User: The target is the RutC family protein HD_0322 from Haemophilus ducreyi: MITRIDVTNRFSEVAIYNGIAYFAGQVPTDESKDAYQQTQQVLSEIDKYLAKSNTDKSRILMATVYLANMADYTEMNRAWDEWVAPNNAPPRAAIEARLANPNWKVEIVITAAINHQ

The starting design is an 86-residue minibinder: GLRERIVSFVADLFRENAAGKDPREIAQIADEAFSLLESLLEAAGFSSKEILDGRYGLEDAIIAFIQREYPNREEFSRVMSIVFPH

Folding the sequences together gives this model.
Amino acid sequence: MITRIDVTNRFSEVAIYNGIAYFAGQVPTDESKDAYQQTQQVLSEIDKYLAKSNTDKSRILMATVYLANMADYTEMNRAWDEWVAPNNAPPRAAIEARLANPNWKVEIVITAAINHQ
Amino acid sequence: GLRERIVSFVADLFRENAAGKDPREIAQIADEAFSLLESLLEAAGFSSKEILDGRYGLEDAIIAFIQREYPNREEFSRVMSIVFPH
């Protein structure tokens, strides 16, 4: 059985199957901000959907960071490093991609294990 | 201050060693530079937070080097993905 969270006609924000949560890509909520602040916004959205999925950032299984420009790598890492779960940093890829909105500097896709209790 | 001078020293050493090298060699030299920076800042008594800030300074210097050596956007992106794959 697949559980879905925050479903629209086009997509689910989360799909959960066999103890693993798969998340829609998260994008900045205020596109006028710099890469550091846009990353903070994306990570805040991720925390929200992790909580809705009965899990937290210490249980992330994979993170893919899409940067509009790799020159923003350090500022993205600054926000990431402040946020990442101590001793539970997830596997991560950081890659360059043209994002659907030209003002988005970052988008992040994760998967996570849900809590068993 | 001292931390900034250490970062500048390691950045200078990186640029000297990485000049004329291919992207995979640049990635290896960058890894060695980060290890050296961490060791020097630890020996100088800097906190974990201060060391992390120094690493951002070195990251910026490495990115600037790659941008200068590979100014074409596609080549810059390709080399960045080799040096910073995660």

Where does it sit?

Reply: Mainly through its third and fourth helices and its tail, it covers the target's helix from Met70 to Asp81, the loop at Ala68, and the strand from Arg92 to Glu96. All structures and binding outcomes here are computational estimates, and none has been measured.

User: Binder Asp60 hydrogen-bonds to target Thr74, Arg73 to target Ala68, and Ser77 to target Glu96, with which Arg73 also forms a salt bridge. Phe84 rests against target Tyr73. What does Asp60Leu + Arg73Lys + Ser77Tyr + Phe84Trp do?

Reply: Computed binding goes down sharply from the baseline, meaning the best design so far. No reliable pose emerges. Lost hydrogen bonds or oversized rings could be responsible.

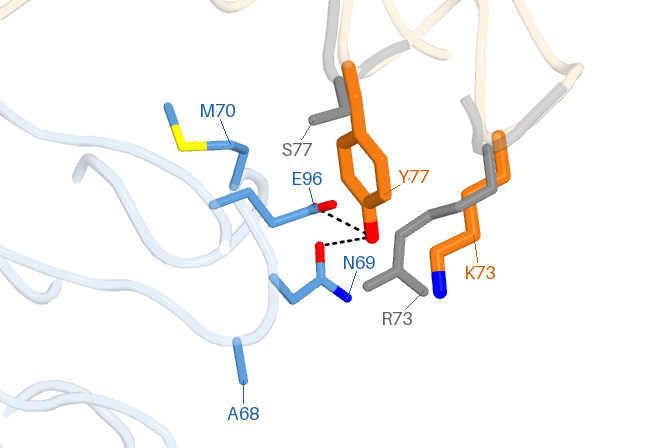
Ser77Tyr and Arg73Lys, with old side chains gray and new ones orange, near target Ala68, Met70 and Glu96 in blue. The close-ups each come from a single predicted structure, whose polar contacts are dashed; a bond that most other predictions lack is treated as absent in the text.

User: What about Phe9Tyr + Asp53Glu + Asp60Asn + Met80Gln? Phe9 has no steady target contact, Asp53 grazes target Arg78, Asp60 bonds to target Thr74, and Met80 lies against target Met70 and Tyr73.

Reply: This variant comes out far behind in the prediction, with its placement uncertain. Polar glutamine may suit that hydrophobic patch poorly, though its effect is not isolated.

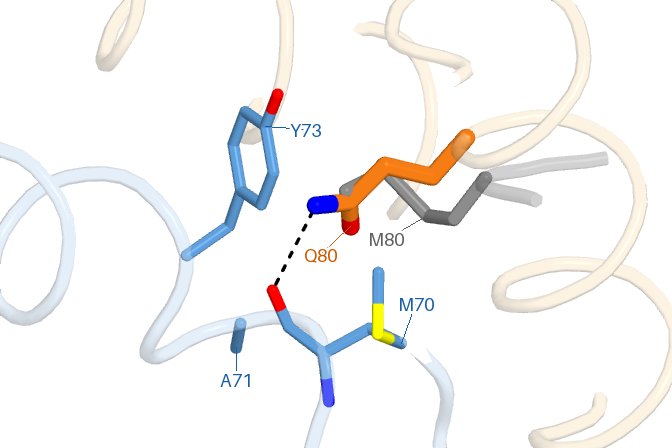
Met80Gln beside target Met70, Ala71 and Tyr73.

User: His86 touches target Arg92 and makes a backbone hydrogen bond with it. How does His86Glu fare?

Reply: Computed binding drops steeply, leaving no dependable pose. The tail may tolerate a second negative charge beside its terminal carboxylate poorly.

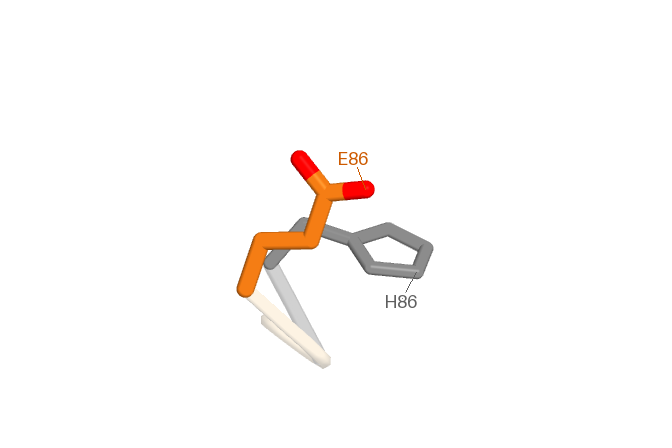
His86Glu, with the old binder laid onto the new pose.

User: And Ile63His + Met80Leu + His86Tyr? Ile63 contacts target Tyr73, Met80 target Met70 and Tyr73, and His86 target Arg92.

Reply: It falls far behind in the prediction. Without a trustworthy pose, contacts cannot explain why.

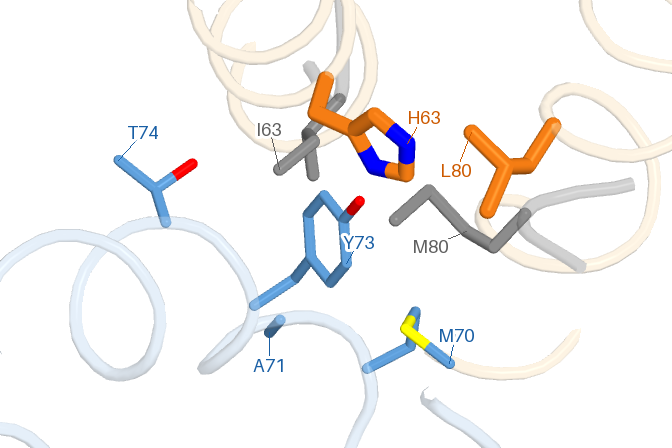
Ile63His and Met80Leu near target Met70, Tyr73 and Thr74.

User: Glu59 hydrogen-bonds to target Thr74 and Asn77, Asp60 also bonds to that threonine, and binder Met80 and Phe84 meet target Tyr73. What follows from Glu59Val + Asp60Arg + Met80Val + Phe84Met?

Reply: Computed binding goes down a long way, and the binder has no clear placement. Removing two carboxylates and an aromatic ring plausibly disrupts both bonding and packing.

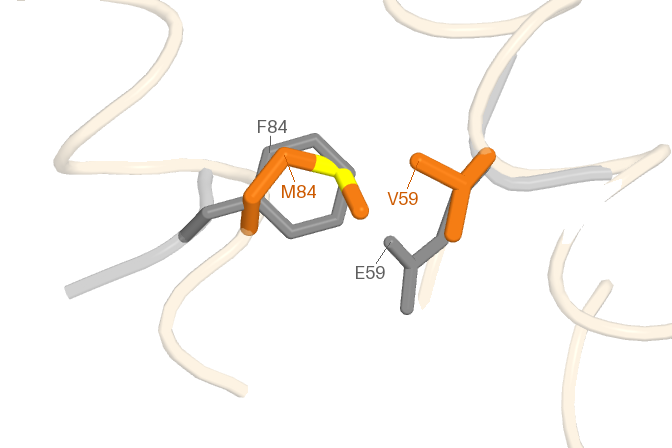
Glu59Val and Phe84Met, with the old binder overlaid on the new pose.

User: Consider Asp53Glu + Glu59His + Ser77Gln + Met80Phe. Asp53 brushes target Arg78, Glu59 bonds to target Thr74 and Asn77, Ser77 to target Glu96, and Met80 touches target Met70 and Tyr73.

Reply: The prediction puts it far behind, without a credible pose. Larger side chains on the binder's fourth helix might crowd the interface.

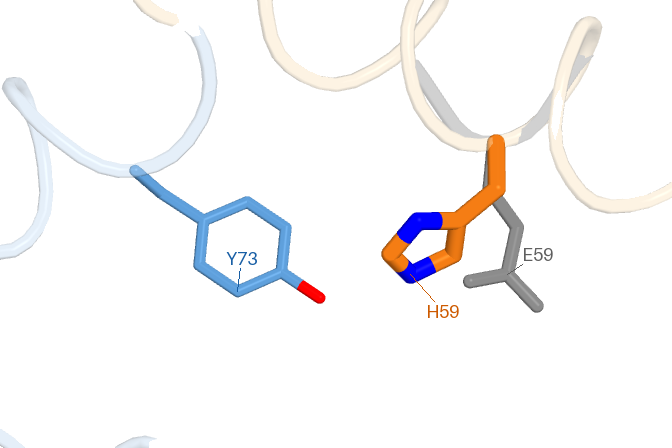
Glu59His near target Tyr73, with the old binder superimposed on the new pose.

User: What of Gln28Arg + Asp53Glu + Asn72Ser + Pro85Ser? Gln28 and Asn72 lack steady target contacts, Asp53 grazes target Arg78, and Pro85 skims target Ala93 and Ala94.

Reply: Computed binding goes up, making this the baseline. Glu53 forms a salt bridge with target Arg78, probably thanks to its longer reach. Ser85 bonds backbone to backbone with target Ala94, plausibly because serine has the amide hydrogen proline lacks. Arg28 and Ser72 make no steady contact, and no single substitution can take the credit.

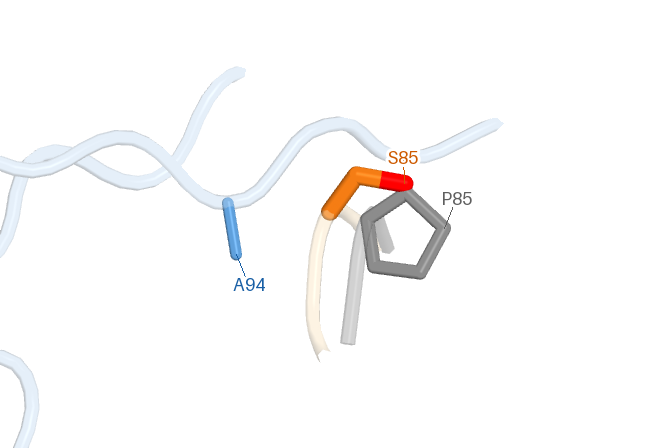
Pro85Ser beside target Ala94.

User: Glu32 has no steady target contact, Asp60 bonds to target Thr74, and His86 to target Arg92. How about Glu32Arg + Asp60Asn + His86Arg?

Reply: It comes out slightly ahead in the prediction, and all three carry forward. Arg32 gains no contact, Asn60 keeps the threonine bond, and Arg86 makes backbone hydrogen bonds to target Tyr73 and Arg92. That extra link may steady the tail.

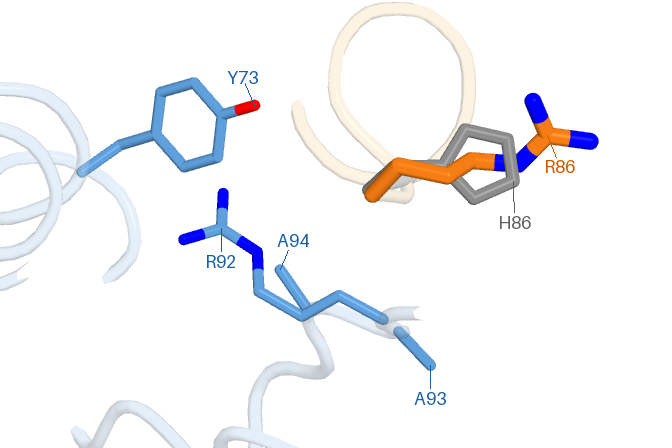
His86Arg with target Tyr73, Arg92, Ala93 and Ala94.

User: And Leu52Asn + Glu59Asp + Ser77Arg? Leu52 leans on target Asp81, Glu59 touches target Tyr73 and bonds to target Thr74 and Asn77, and Ser77 bonds to target Glu96.

Reply: Computed binding goes down, despite new salt bridges from Arg77 to target Glu96 and from binder Arg55 to target Asp81. Asp59 touches target Thr74 but loses both hydrogen bonds, perhaps being too short. Asn52 hardly reaches target Asp81, and binder Tyr56 loses contact with target Asn77.

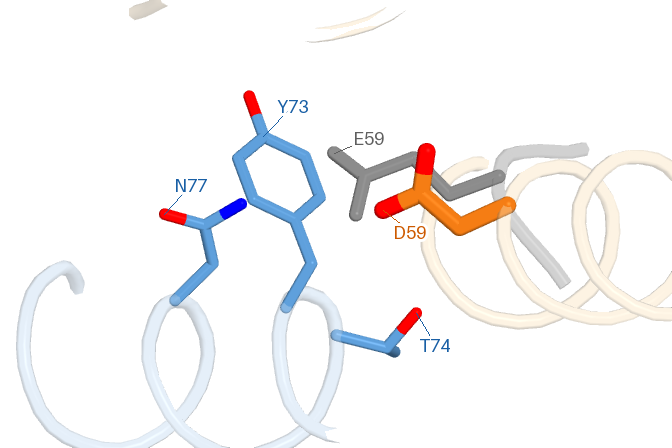
Glu59Asp near target Tyr73, Thr74 and Asn77.

User: Binder Ser81 only brushes target Met70. What does Ser81Thr do?

Reply: Computed binding stays about level, so the baseline stands. Thr81 has no steady target contact, suggesting this position contributes little.

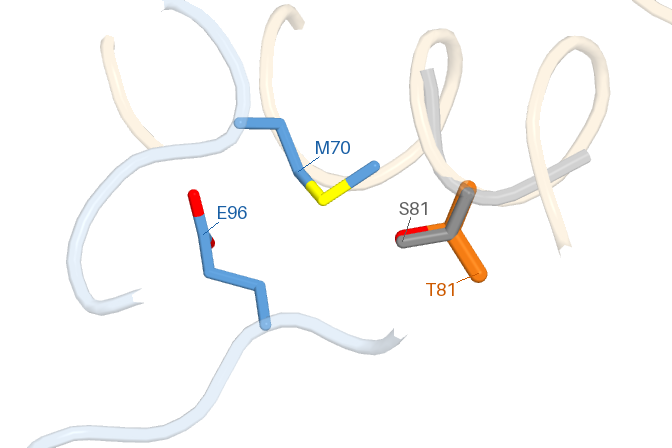
Ser81Thr with target Met70 and Glu96.

User: Phe84, in the tail, rests against target Tyr73. What happens with Phe84Gln?

Reply: The variant lands far behind in the prediction, with no reliable pose. This lone substitution suggests that the ring supplies packing a polar amide cannot replace.

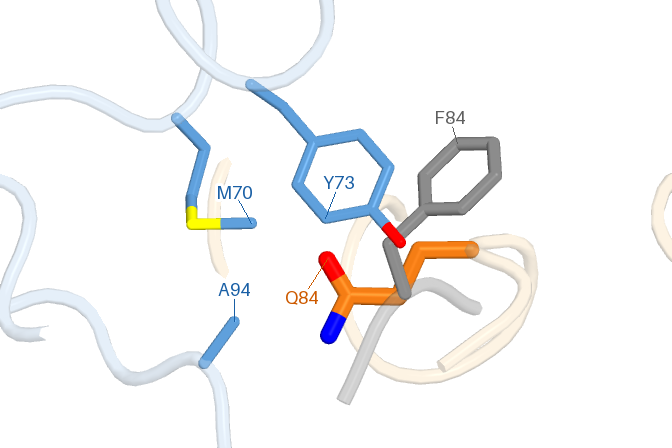
Phe84Gln near target Met70, Tyr73 and Ala94.

User: Tyr56, on the third helix, lies across target Thr74, Asn77, Arg78 and Asp81, hydrogen-bonding to the aspartate. What about Tyr56Ser?

Reply: Computed binding goes down. Ser56 makes no steady contact, binder Glu53 loses its salt bridge, and binder Glu59 loses its packing with target Tyr73 and its bond to target Thr74. The large ring probably helps seat the whole helix.

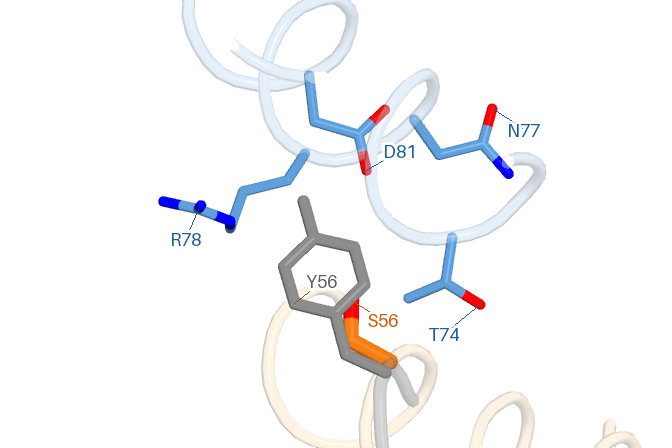
Tyr56Ser facing target Thr74, Asn77, Arg78 and Asp81.

User: Binder Arg73 bonds to the backbone of target Ala68 and forms a salt bridge with target Glu96. How does Arg73His compare?

Reply: It comes out roughly even in the prediction and is not kept. His73 hydrogen-bonds to target Glu96, while binder Glu59 shifts its packing from target Tyr73 to Thr74. The arginine's contacts appear replaceable.

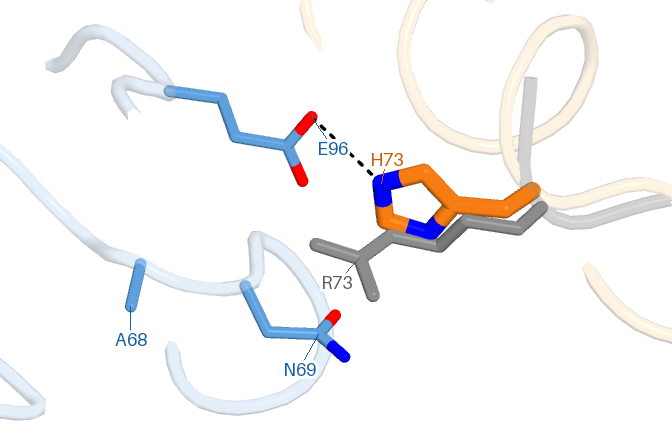
Arg73His beside target Ala68, Asn69 and Glu96.

User: In this baseline, Met80 sits against target Met70. What does Met80Ala do?

Reply: Computed binding goes up, and the baseline now includes Ala80, which still touches target Met70. A small, helix-favoring side chain may fit more easily. Glutamine, leucine, valine and phenylalanine here appear only alongside other substitutions, so those losses do not establish a size rule.

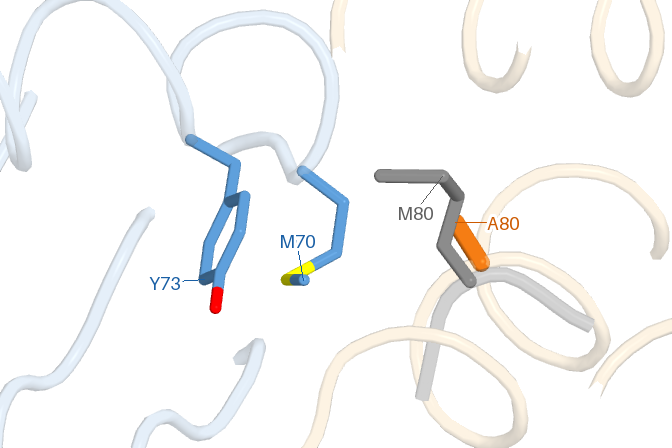
Met80Ala next to target Met70 and Tyr73.

User: What about Glu59Met + Ile63Arg + Phe76Met + Arg86Met? Glu59 bonds to target Thr74 and Asn77, Ile63 now skims the target helix, Phe76 covers target Met70 and Ala71, and Arg86 bonds to target Tyr73 and Arg92.

Reply: It comes out far behind in the prediction and cannot be placed reliably. Methionine cannot reproduce Glu59's hydrogen bonds, one of several possible causes.

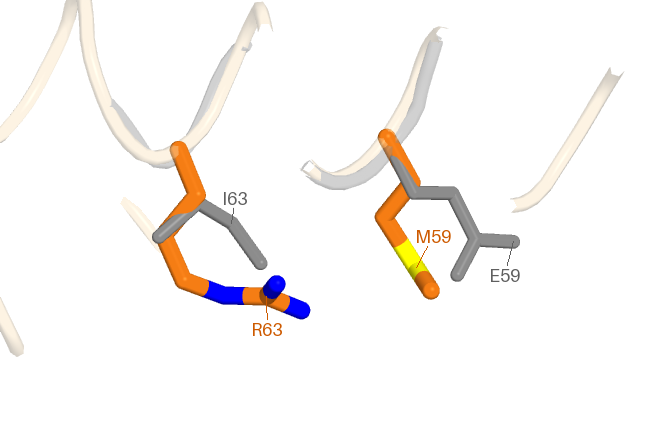
Glu59Met and Ile63Arg, with the old binder laid over the new pose.

User: Leu52 touches target Asp81, Phe76 target Met70 and Ala71, and Arg86 target Tyr73 and Arg92. How does Leu52Ile + Phe76Leu + Arg86Phe fare?

Reply: Computed binding goes down heavily, and the pose is uncertain. Losing the ring at 76 or the charge at 86 might matter.

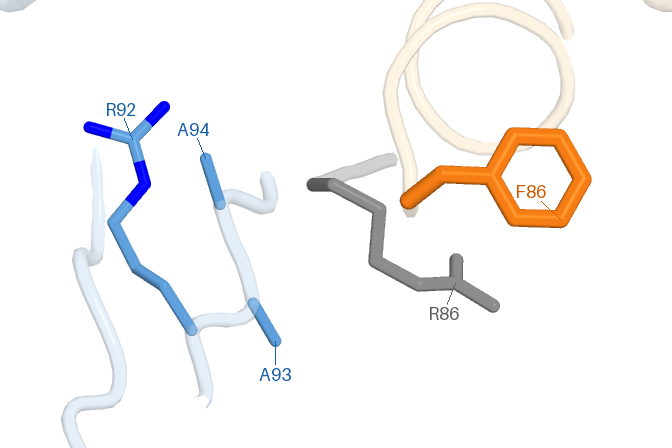
Arg86Phe by target Arg92, Ala93 and Ala94.

User: And Tyr56Gln + Phe84Val + Ser85Phe + Arg86Phe? Tyr56 spans the target helix, Phe84 meets target Tyr73, Ser85 bonds to target Ala94, and Arg86 to target Tyr73 and Arg92.

Reply: The prediction leaves it far behind, with no convincing pose. That fits the losses from replacing Tyr56 or Phe84 alone.

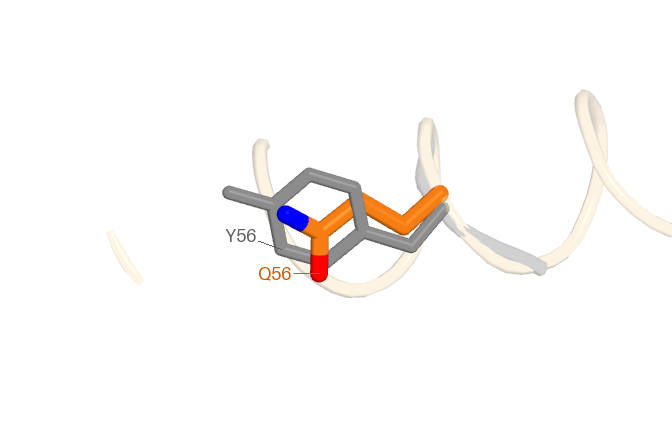
Tyr56Gln, with the old binder superimposed on the new pose.

User: Asn17 has no steady target contact, Asn60 bonds to target Thr74, and Arg86 to target Tyr73 and Arg92. What does Asn17Leu + Asn60His + Arg86His give?

Reply: Computed binding goes down. Leu17 gains no contact, His60 still touches target Thr74 but bonds to target Glu75 instead, and His86 keeps only the bond to target Arg92. Binder Arg55 replaces Leu52 as a partner of target Asp81, and binder Glu59 gains packing against target Thr74. The lost hydrogen bonds may outweigh these gains.

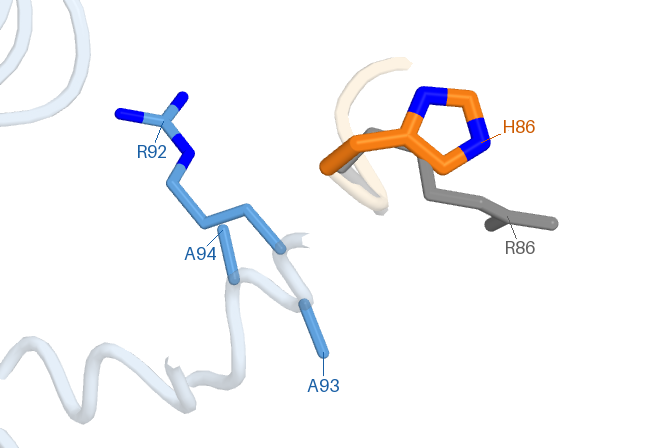
Arg86His alongside target Arg92, Ala93 and Ala94.

User: What about Phe76Trp + Ser77Tyr + Phe84Ile? Phe76 covers target Met70 and Ala71, Ser77 bonds to target Glu96, and Phe84 meets target Tyr73.

Reply: This variant is far behind in the prediction and lacks a dependable pose. Crowding along the fourth helix and loss of the tail's ring are both plausible causes.

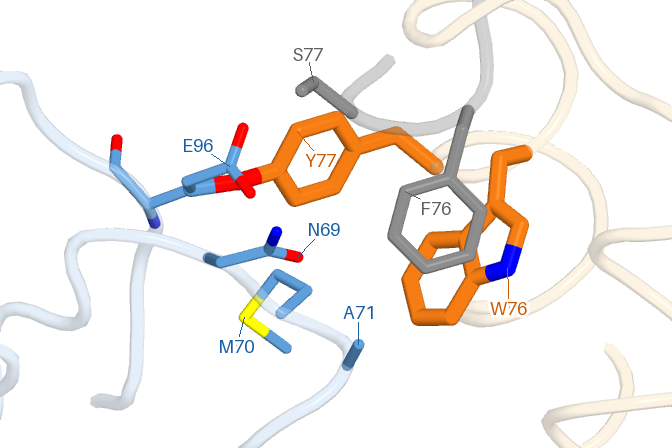
Phe76Trp and Ser77Tyr near target Met70, Ala71 and Glu96.

User: Which design is best overall?

Reply: The one carrying Gln28Arg + Glu32Arg + Asp53Glu + Asp60Asn + Asn72Ser + Met80Ala + Pro85Ser + His86Arg: GLRERIVSFVADLFRENAAGKDPREIARIADRAFSLLESLLEAAGFSSKEILEGRYGLENAIIAFIQREYPSREEFSRVASIVFSR

It comes out far ahead of the start in the prediction, and its interface is modelled with moderate confidence.

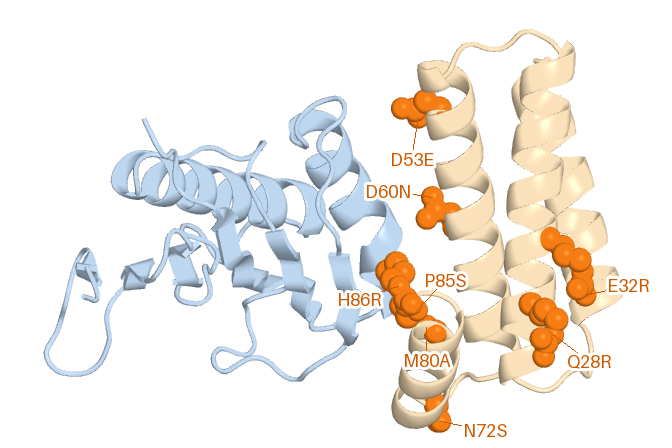
The whole final complex, with the target pale blue, the binder pale orange, and side chains that differ from the start as orange spheres.

User: What does this target want from a binder?

Reply: The predictions favor two aromatic anchors, Tyr56 across the target helix and Phe84 against target Tyr73, with a small alanine at binder position 80 facing target Met70. Single substitutions support all three.

With less direct evidence, they favor Glu53 reaching target Arg78, Glu59 bonding to target Thr74 and Asn77, and Asn60 bonding to that same threonine. The favored design also has Leu52 against target Asp81, aromatic Phe76 over target Met70 and Ala71, and small, polar Ser77 at target Glu96. In its tail, Ser85 and Arg86 make backbone hydrogen bonds to the target strand. Binder position 73 tolerates histidine, and 81 tolerates threonine.

The predictions argue against polar replacements for either anchor and against glutamate at binder position 86. More tentatively, they disfavor shortening Glu59 or adding bulk at binder position 77, even when a new salt bridge comes with it.